User: What surface does this minibinder cover on its target, a YaaL family protein from Sporosarcina?

Target: MANKRNRQKQMNSSKTLEGYEKRLLKEIRKWEDVISNPRTADIQRDAMNRADLLRVIHMDIRKYYFDL

Starting binder: SEARRAARFLRRVIERIEAAPTKARWKEYAIASLEALAELTPDPEFAEEFAEAEEEAESMPDDDDEDSDRRDRKALLKRLRRILKKIEQ

Structure prediction before any mutation:
């Protein structure tokens, strides 16, 4: 997982946030697609929990890391 | 400063891990948050500290045993507080 991320040294903070946010939003969209067309109720519930977790992390990063 | 940013977010991460109702919730939140810290933190020494903490959290079993939760949560929090102290000194 960590090895697949595009890490760049000494990046501008807003550029780093933008890249991270795009990856987070893409992953959230993936789970929202599962929520909309789940094979089982358990899969839907897990997808809802995963999407919620990512939204919480996004909010915390913006507020506490970037002071937004 | 970048150190102040990392410390502020890490304090929030610690709070959420402490308050989480289940091992699954704090473990998943911790893994994702530490991965973010490792990626966002420009100082390579602290980025490595966060990556190592993330790996430790990933190594913990996915169970809901109360003793396992208490033990693993305590161990991860101890590591995170140590990192926070280093950042703030």
């Amino acid at each position: 997982m960590a090895n697949k991320r595009n890490r760049q040294k000494q990046m501008n903070s807003s550029k780093t946030l933008e890249g991270y946010e795009k990856r987070l939003l893409k992953e959230i969209r993936k789970w929202e697609d599962v929520i909309s067309n789940p094979r089982t109720a358990d899969i839907q519930r897990d997808a809802m929990n995963r999407a919620d977790l990512l939204r919480v992390i996004h909010m915390d990063i913006r507020k506490y890391y970037f002071d937004l | 400063s970048e150190a102040r940013r990392a410390a502020r977010f890490l304090r929030r991460v610690i709070e959420r891990i402490e308050a989480a109702p289940t091992k699954a919730r704090w473990k998943e939140y911790a893994i994702a948050s530490l991965e973010a810290l490792a990626e966002l933190t420009p100082d390579p020494e602290f980025a490595e500290e966060f990556a190592e903490a993330e790996e430790e959290a990933e190594s913990m079993p996915d169970d809901d045993d109360e003793d396992s939760d208490r033990r693993d949560r305590k161990a991860l929090l101890k590591r995170l507080r140590r990192i926070l102290k280093k950042i703030e000194q």

Reply: A mostly helical face. Binder helix 1 lies over target D60, I61, Y64 and Y65, while helix 2 runs from target R50, L53 and I57 toward Y20, R23 and F66. All structures and binding effects here are computed from models rather than measured.

User: Each round builds on the best design so far, the baseline. What do E39D and L40E do to the starting binder?

Reply: Predicted affinity decreases sharply. The shorter binder D39 loses the salt bridge to target R23. Binder L40 rests against target T16, Y65 and F66, whereas E40 leaves the aromatic rings for L17. A charge probably suits that patch poorly, though either change could be responsible.

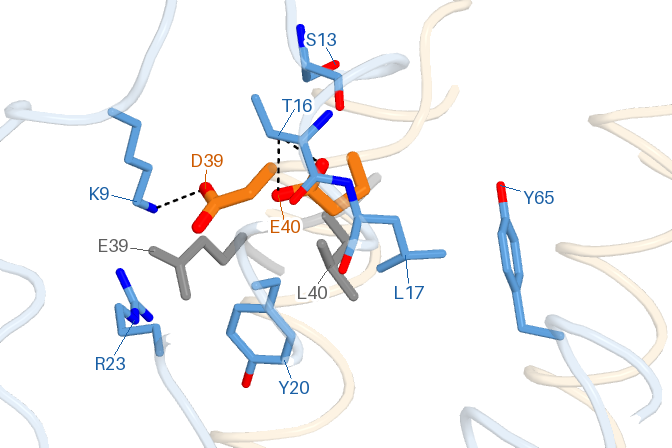
L40E and E39D near target T16, L17, R23 and Y65, with old side chains gray, new ones orange and target residues blue. In every panel, a dashed line is a polar contact in that particular model; the text follows the consensus of the predictions, so the two can differ.

User: What about R5F, R16G and L37I?

Reply: They are predicted to diminish binding greatly, and the binder sits differently. Its position 5 moves from target S13 and Y65 to R50 and L53, G16 cannot keep the salt bridge to target D60, and I37 loses target Y65. The rearrangement obscures each change's role.

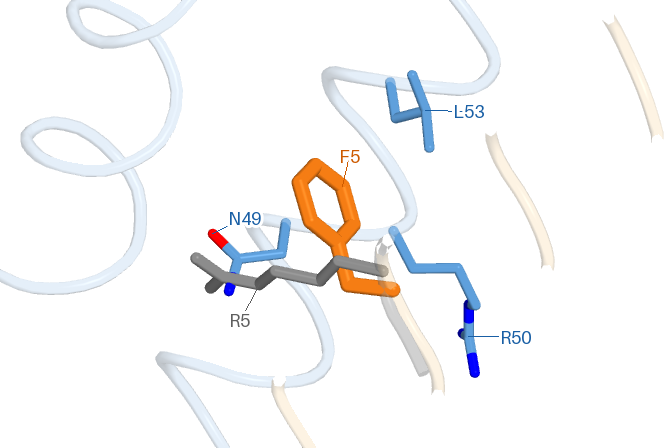
R5F near target N49, R50 and L53, with the old binder overlaid on the new pose.

User: And R5A, R12E and A36M?

Reply: This set is predicted to destabilize the complex severely, with a shifted pose. Binder R12 pairs with target D60, and E12 puts a negative charge there instead, plausibly causing repulsion. Binder A5 also loses the hydrogen bond to target S13, while M36 adds contact with target I61.

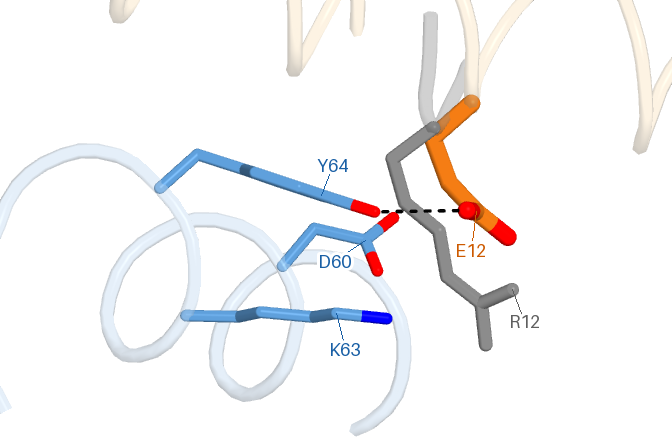
R12E beside target D60, K63 and Y64.

User: How do R8L, R12L and S33F fare?

Reply: Predicted affinity falls steeply, and the binder cannot be placed reliably. Leucine side chains can reproduce neither R8's hydrogen bonds to the backbone of target Y64 and Y65 nor R12's salt bridge to target D60. Binder F33 might also crowd target I57, which serine only grazes.

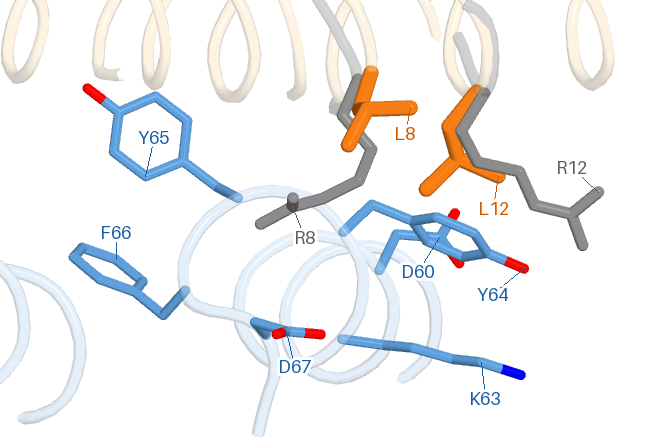
R8L and R12L overlaid on the earlier pose, near target D60, Y64, Y65 and D67.

User: What happens with F9L, E28I and I87V?

Reply: Predicted affinity increases, making this the baseline. Binder L9 keeps phenylalanine's contacts with target D60, I61, Y64 and Y65, so a ring seems unnecessary. Binder I28 trades a salt bridge with target R50 for nonpolar contact and stays against L53. Binder V87 is off the interface. Elsewhere, binder A36 gains target I61, while L37 loses target Y65. No single change can take the credit.

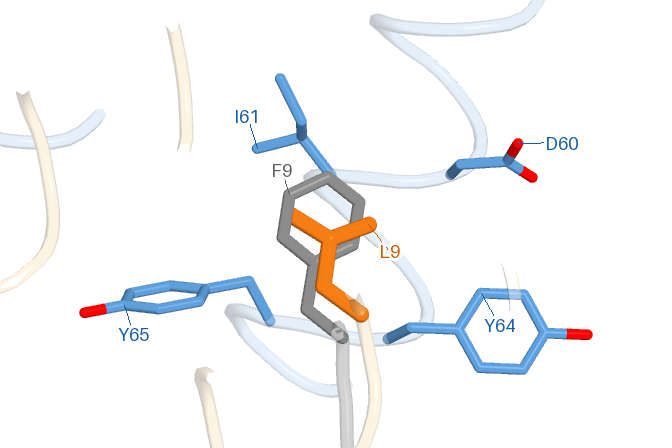
F9L among target D60, I61, Y64 and Y65.

User: On that baseline, what about E2K, Y29R and L40Q?

Reply: Binding is predicted to diminish greatly, with no dependable pose. In the baseline, binder E2 hydrogen-bonds to target Y65, Y29 covers target V56 and I57 while bonding to D60, and binder L40 meets target Y65 and F66. Arginine and glutamine may be too polar for those hydrophobic surfaces.

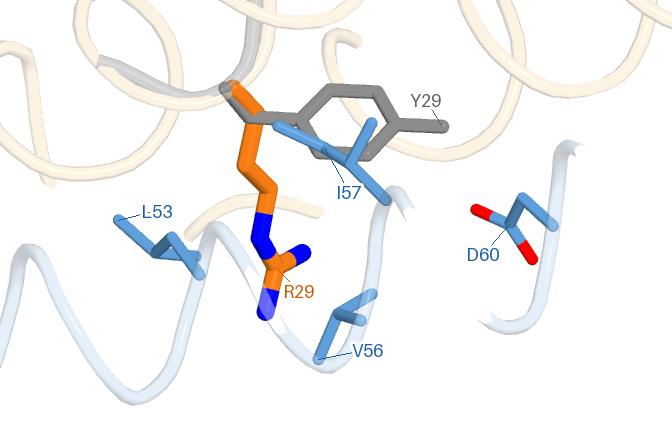
Y29R overlaid on the earlier pose, near target L53, V56, I57 and D60.

User: What comes of R8F with E39D?

Reply: A large decrease in predicted affinity, and an uncertain placement. Phenylalanine lacks the donors that binder R8 offers the target backbone, and aspartate may fall short of target R23. Both rounds containing E39D fare badly, but neither isolates it.

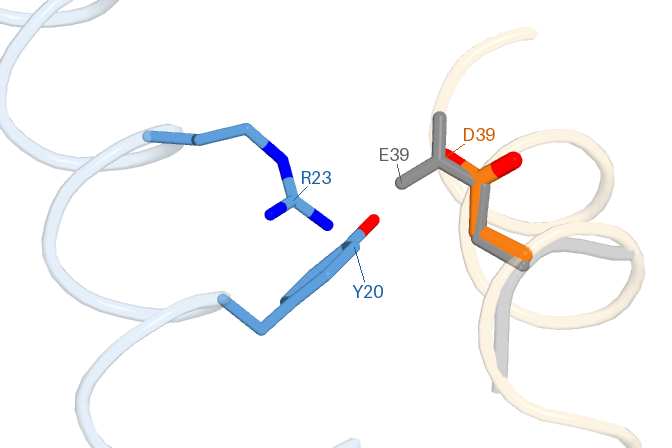
E39D overlaid on the earlier pose, near target Y20 and R23.

User: And A32L with L40M?

Reply: Predicted affinity is about the same, so neither is kept. Binder position 32 exchanges target I57 for L53 and L54. Binder M40 retains target Y65 and F66 and adds I61, suggesting that another flexible hydrophobic residue can serve there.

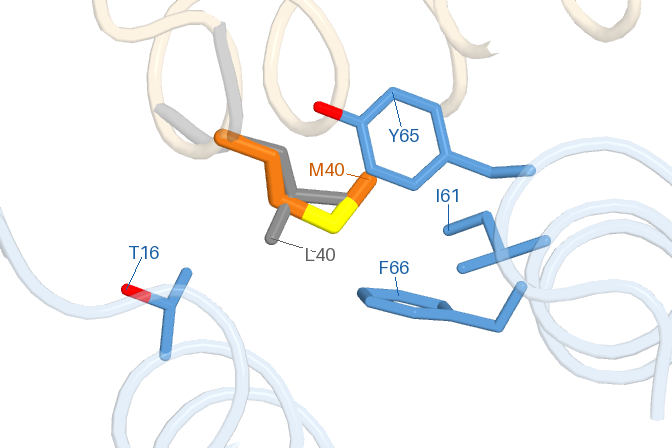
L40M near target T16, I61, Y65 and F66, with the old binder overlaid on the new pose.

User: How about R12A, S33D and E39R?

Reply: Together they are predicted to destabilize the complex heavily, and no trustworthy pose emerges. Judging from the baseline, binder A12 forfeits the salt bridge to target D60, D33 brings charge near hydrophobic target I57, and R39 faces the like-charged target R23.

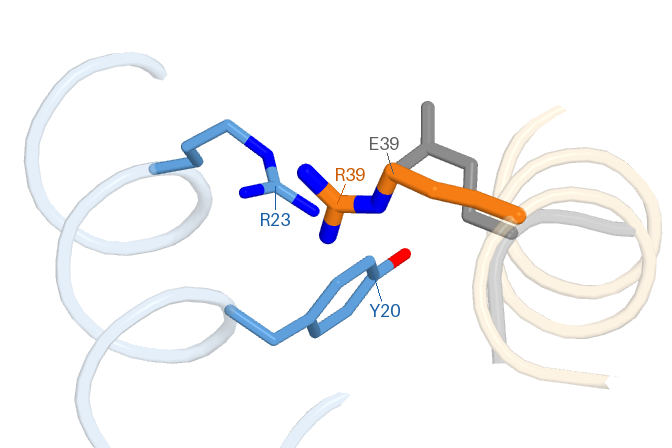
E39R overlaid on the earlier pose, near target Y20 and R23.

User: What do A32K and S33T do?

Reply: They are predicted to boost binding, and both join the baseline. Binder A32 contacts only target I57, whereas K32 also lies along L54 and forms a salt bridge with target E27. Lysine's long carbon chain and charged tip appear to suit a hydrophobic patch with an acidic rim. Binder T33, with its extra methyl, settles against target I57. The changes are not separated, and the gain comes despite binder R16 and I28 losing some packing.

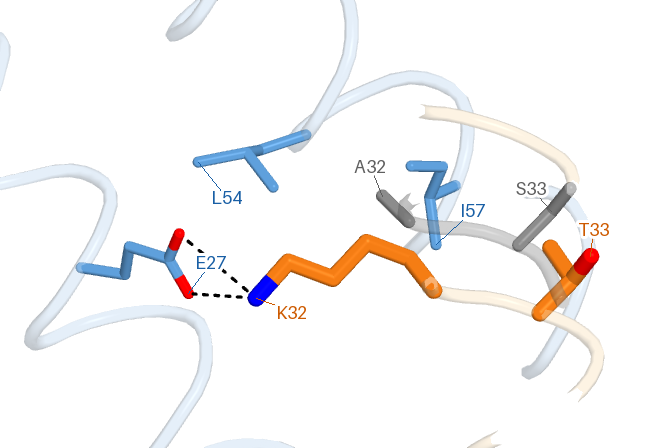
A32K and S33T beside target E27, L54 and I57.

User: From there, what about A20I and R79V?

Reply: Predicted binding holds steady, and the baseline stays. Neither position has lasting contact with the target, before or after. Binder R25 swaps its salt bridge to target D52 for a hydrogen bond to the backbone of target N49.

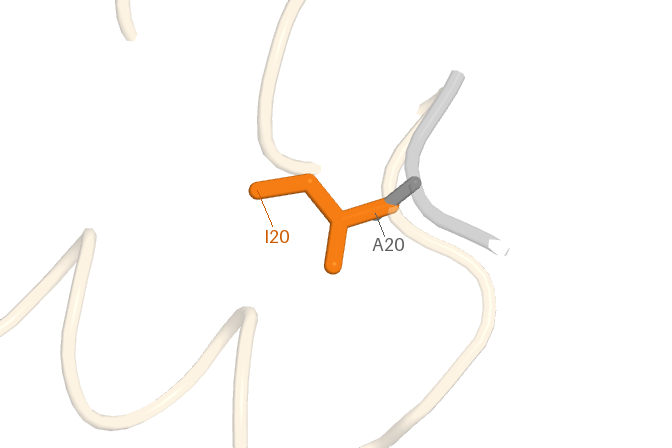
A20I, with no target residue close enough to draw.

User: And E2D, E66P and K85E?

Reply: There is no appreciable change in predicted affinity, so none is carried forward. Binder D2 merely brushes target Y65, where E2 makes a hydrogen bond, suggesting that bond is dispensable. Binder positions 66 and 85 sit in helix 4, off the interface.

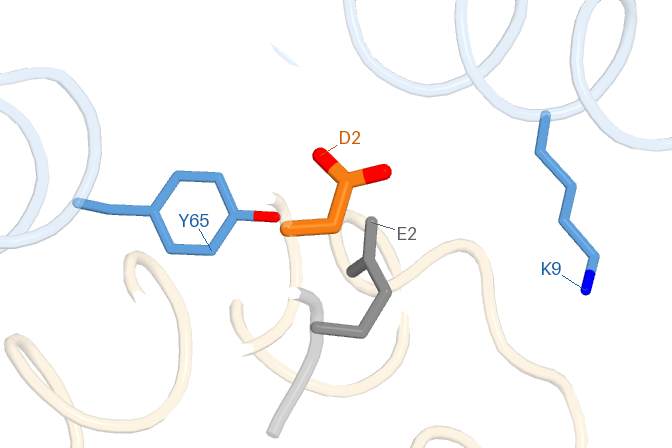
E2D near target K9 and Y65.

User: What follows from A24G and D63T?

Reply: The complex is predicted to be about as stable as before, and the baseline stands. Binder position 24 is in helix 2 and position 63 in a loop, and neither engages the target in either form.

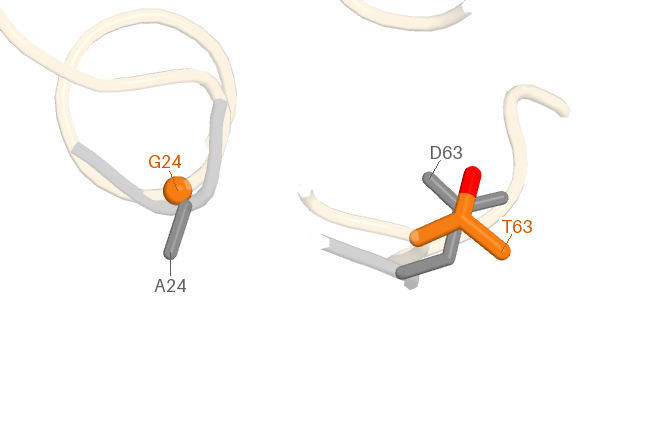
A24G and D63T, with no target residue within drawing range.

User: How about E45D and M60L?

Reply: They leave predicted affinity essentially level and are not kept. These conservative swaps, in binder helix 3 and a loop, neither make nor remove a persistent target contact.

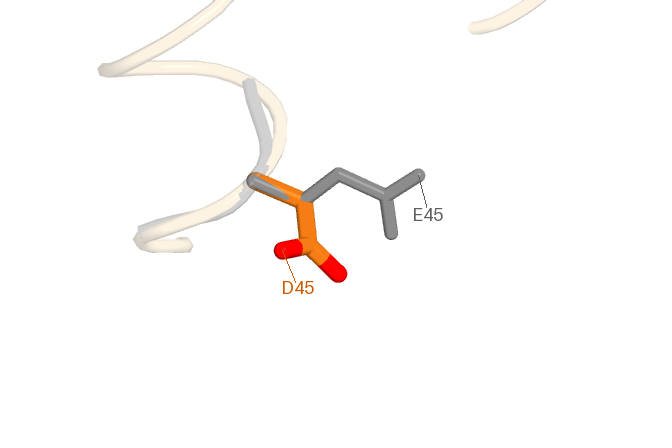
E45D, with the old binder overlaid on the new pose and no target residue nearby.

User: What do R8M, L9V and Y29H do?

Reply: Predicted affinity drops substantially. Binder M8 still touches target Y64 but loses arginine's hydrogen bonds to the backbone. The smaller V9 loses contact with target D60, and H29 lacks tyrosine's hydrogen bond to it. Binder L40 also lets go of target F66. Much of the packing survives, so the lost polar bonds may be what matters.

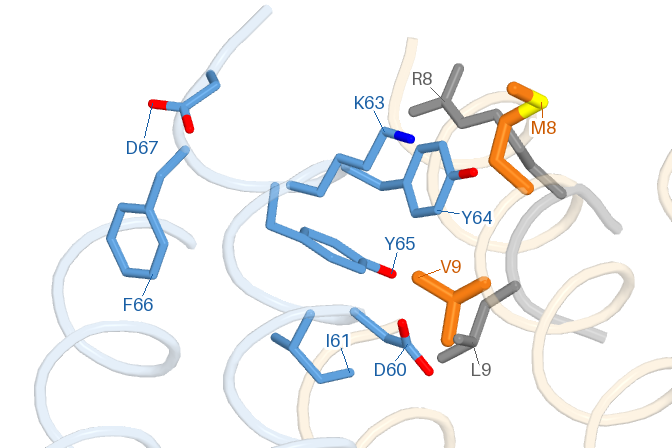
L9V and R8M near target D60, I61, Y64 and Y65.

User: And A6Y with L9N?

Reply: The pair is predicted to diminish binding strongly. Binder L9 nestles among target D60, I61, Y64 and Y65, but the polar N9 only skims the tyrosines. Binder Y6 finds no stable contact, and R8 and L40 lose hydrogen bonds to target Y65. Losing the hydrophobic anchor is a likely cause, though Y6 may contribute.

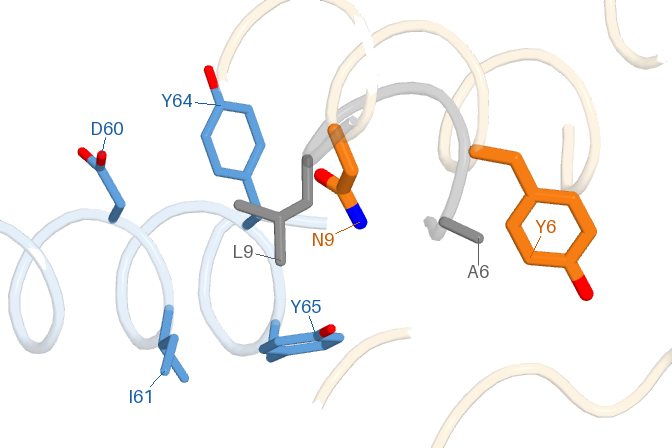
L9N and A6Y near target D60, I61, Y64 and Y65.

User: Which design is best overall?

Reply: The one carrying F9L, E28I, A32K, S33T and I87V, which has higher predicted affinity than the start and a confidently modelled interface.

Final binder: SEARRAARLLRRVIERIEAAPTKARWKIYAIKTLEALAELTPDPEFAEEFAEAEEEAESMPDDDDEDSDRRDRKALLKRLRRILKKVEQ

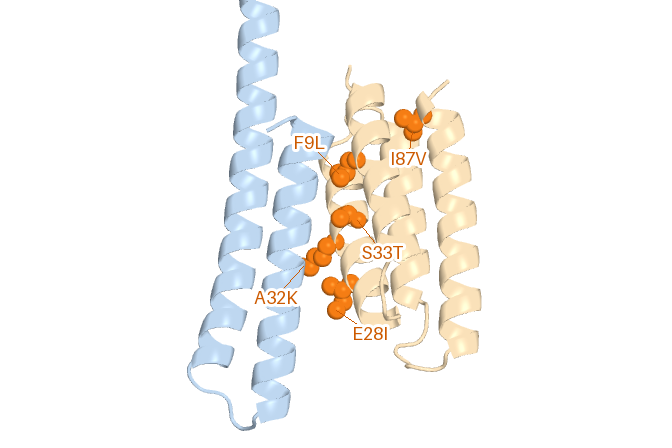
The whole final complex, with the target pale blue, the binder pale orange and side chains that differ from the start as orange spheres.

User: What does this target want from a binder?

Reply: The predictions favor a hydrophobic center with matched polar groups around it, although the changes come in groups, so individual roles are inferred. Binder position 9 suits leucine or phenylalanine against target I61, Y64 and Y65. Position 40 suits leucine or methionine against target Y65 and F66. Binder I28, Y29, K32 and T33 cover the target's L53, L54 and I57 patch.

For polar contacts, they favor binder R8 bonding to the backbone of target Y64 and Y65, and binder R12, R16 and the Y29 hydroxyl around target D60. Lysine at position 32 reaches target E27, and glutamate at 39 reaches target R23.

They argue against polar residues at binder positions 9 and 40, like charges facing target D60 or R23, and nonpolar replacements for arginines 8 and 12. The rounds confined to positions off the interface leave predicted binding about where it is.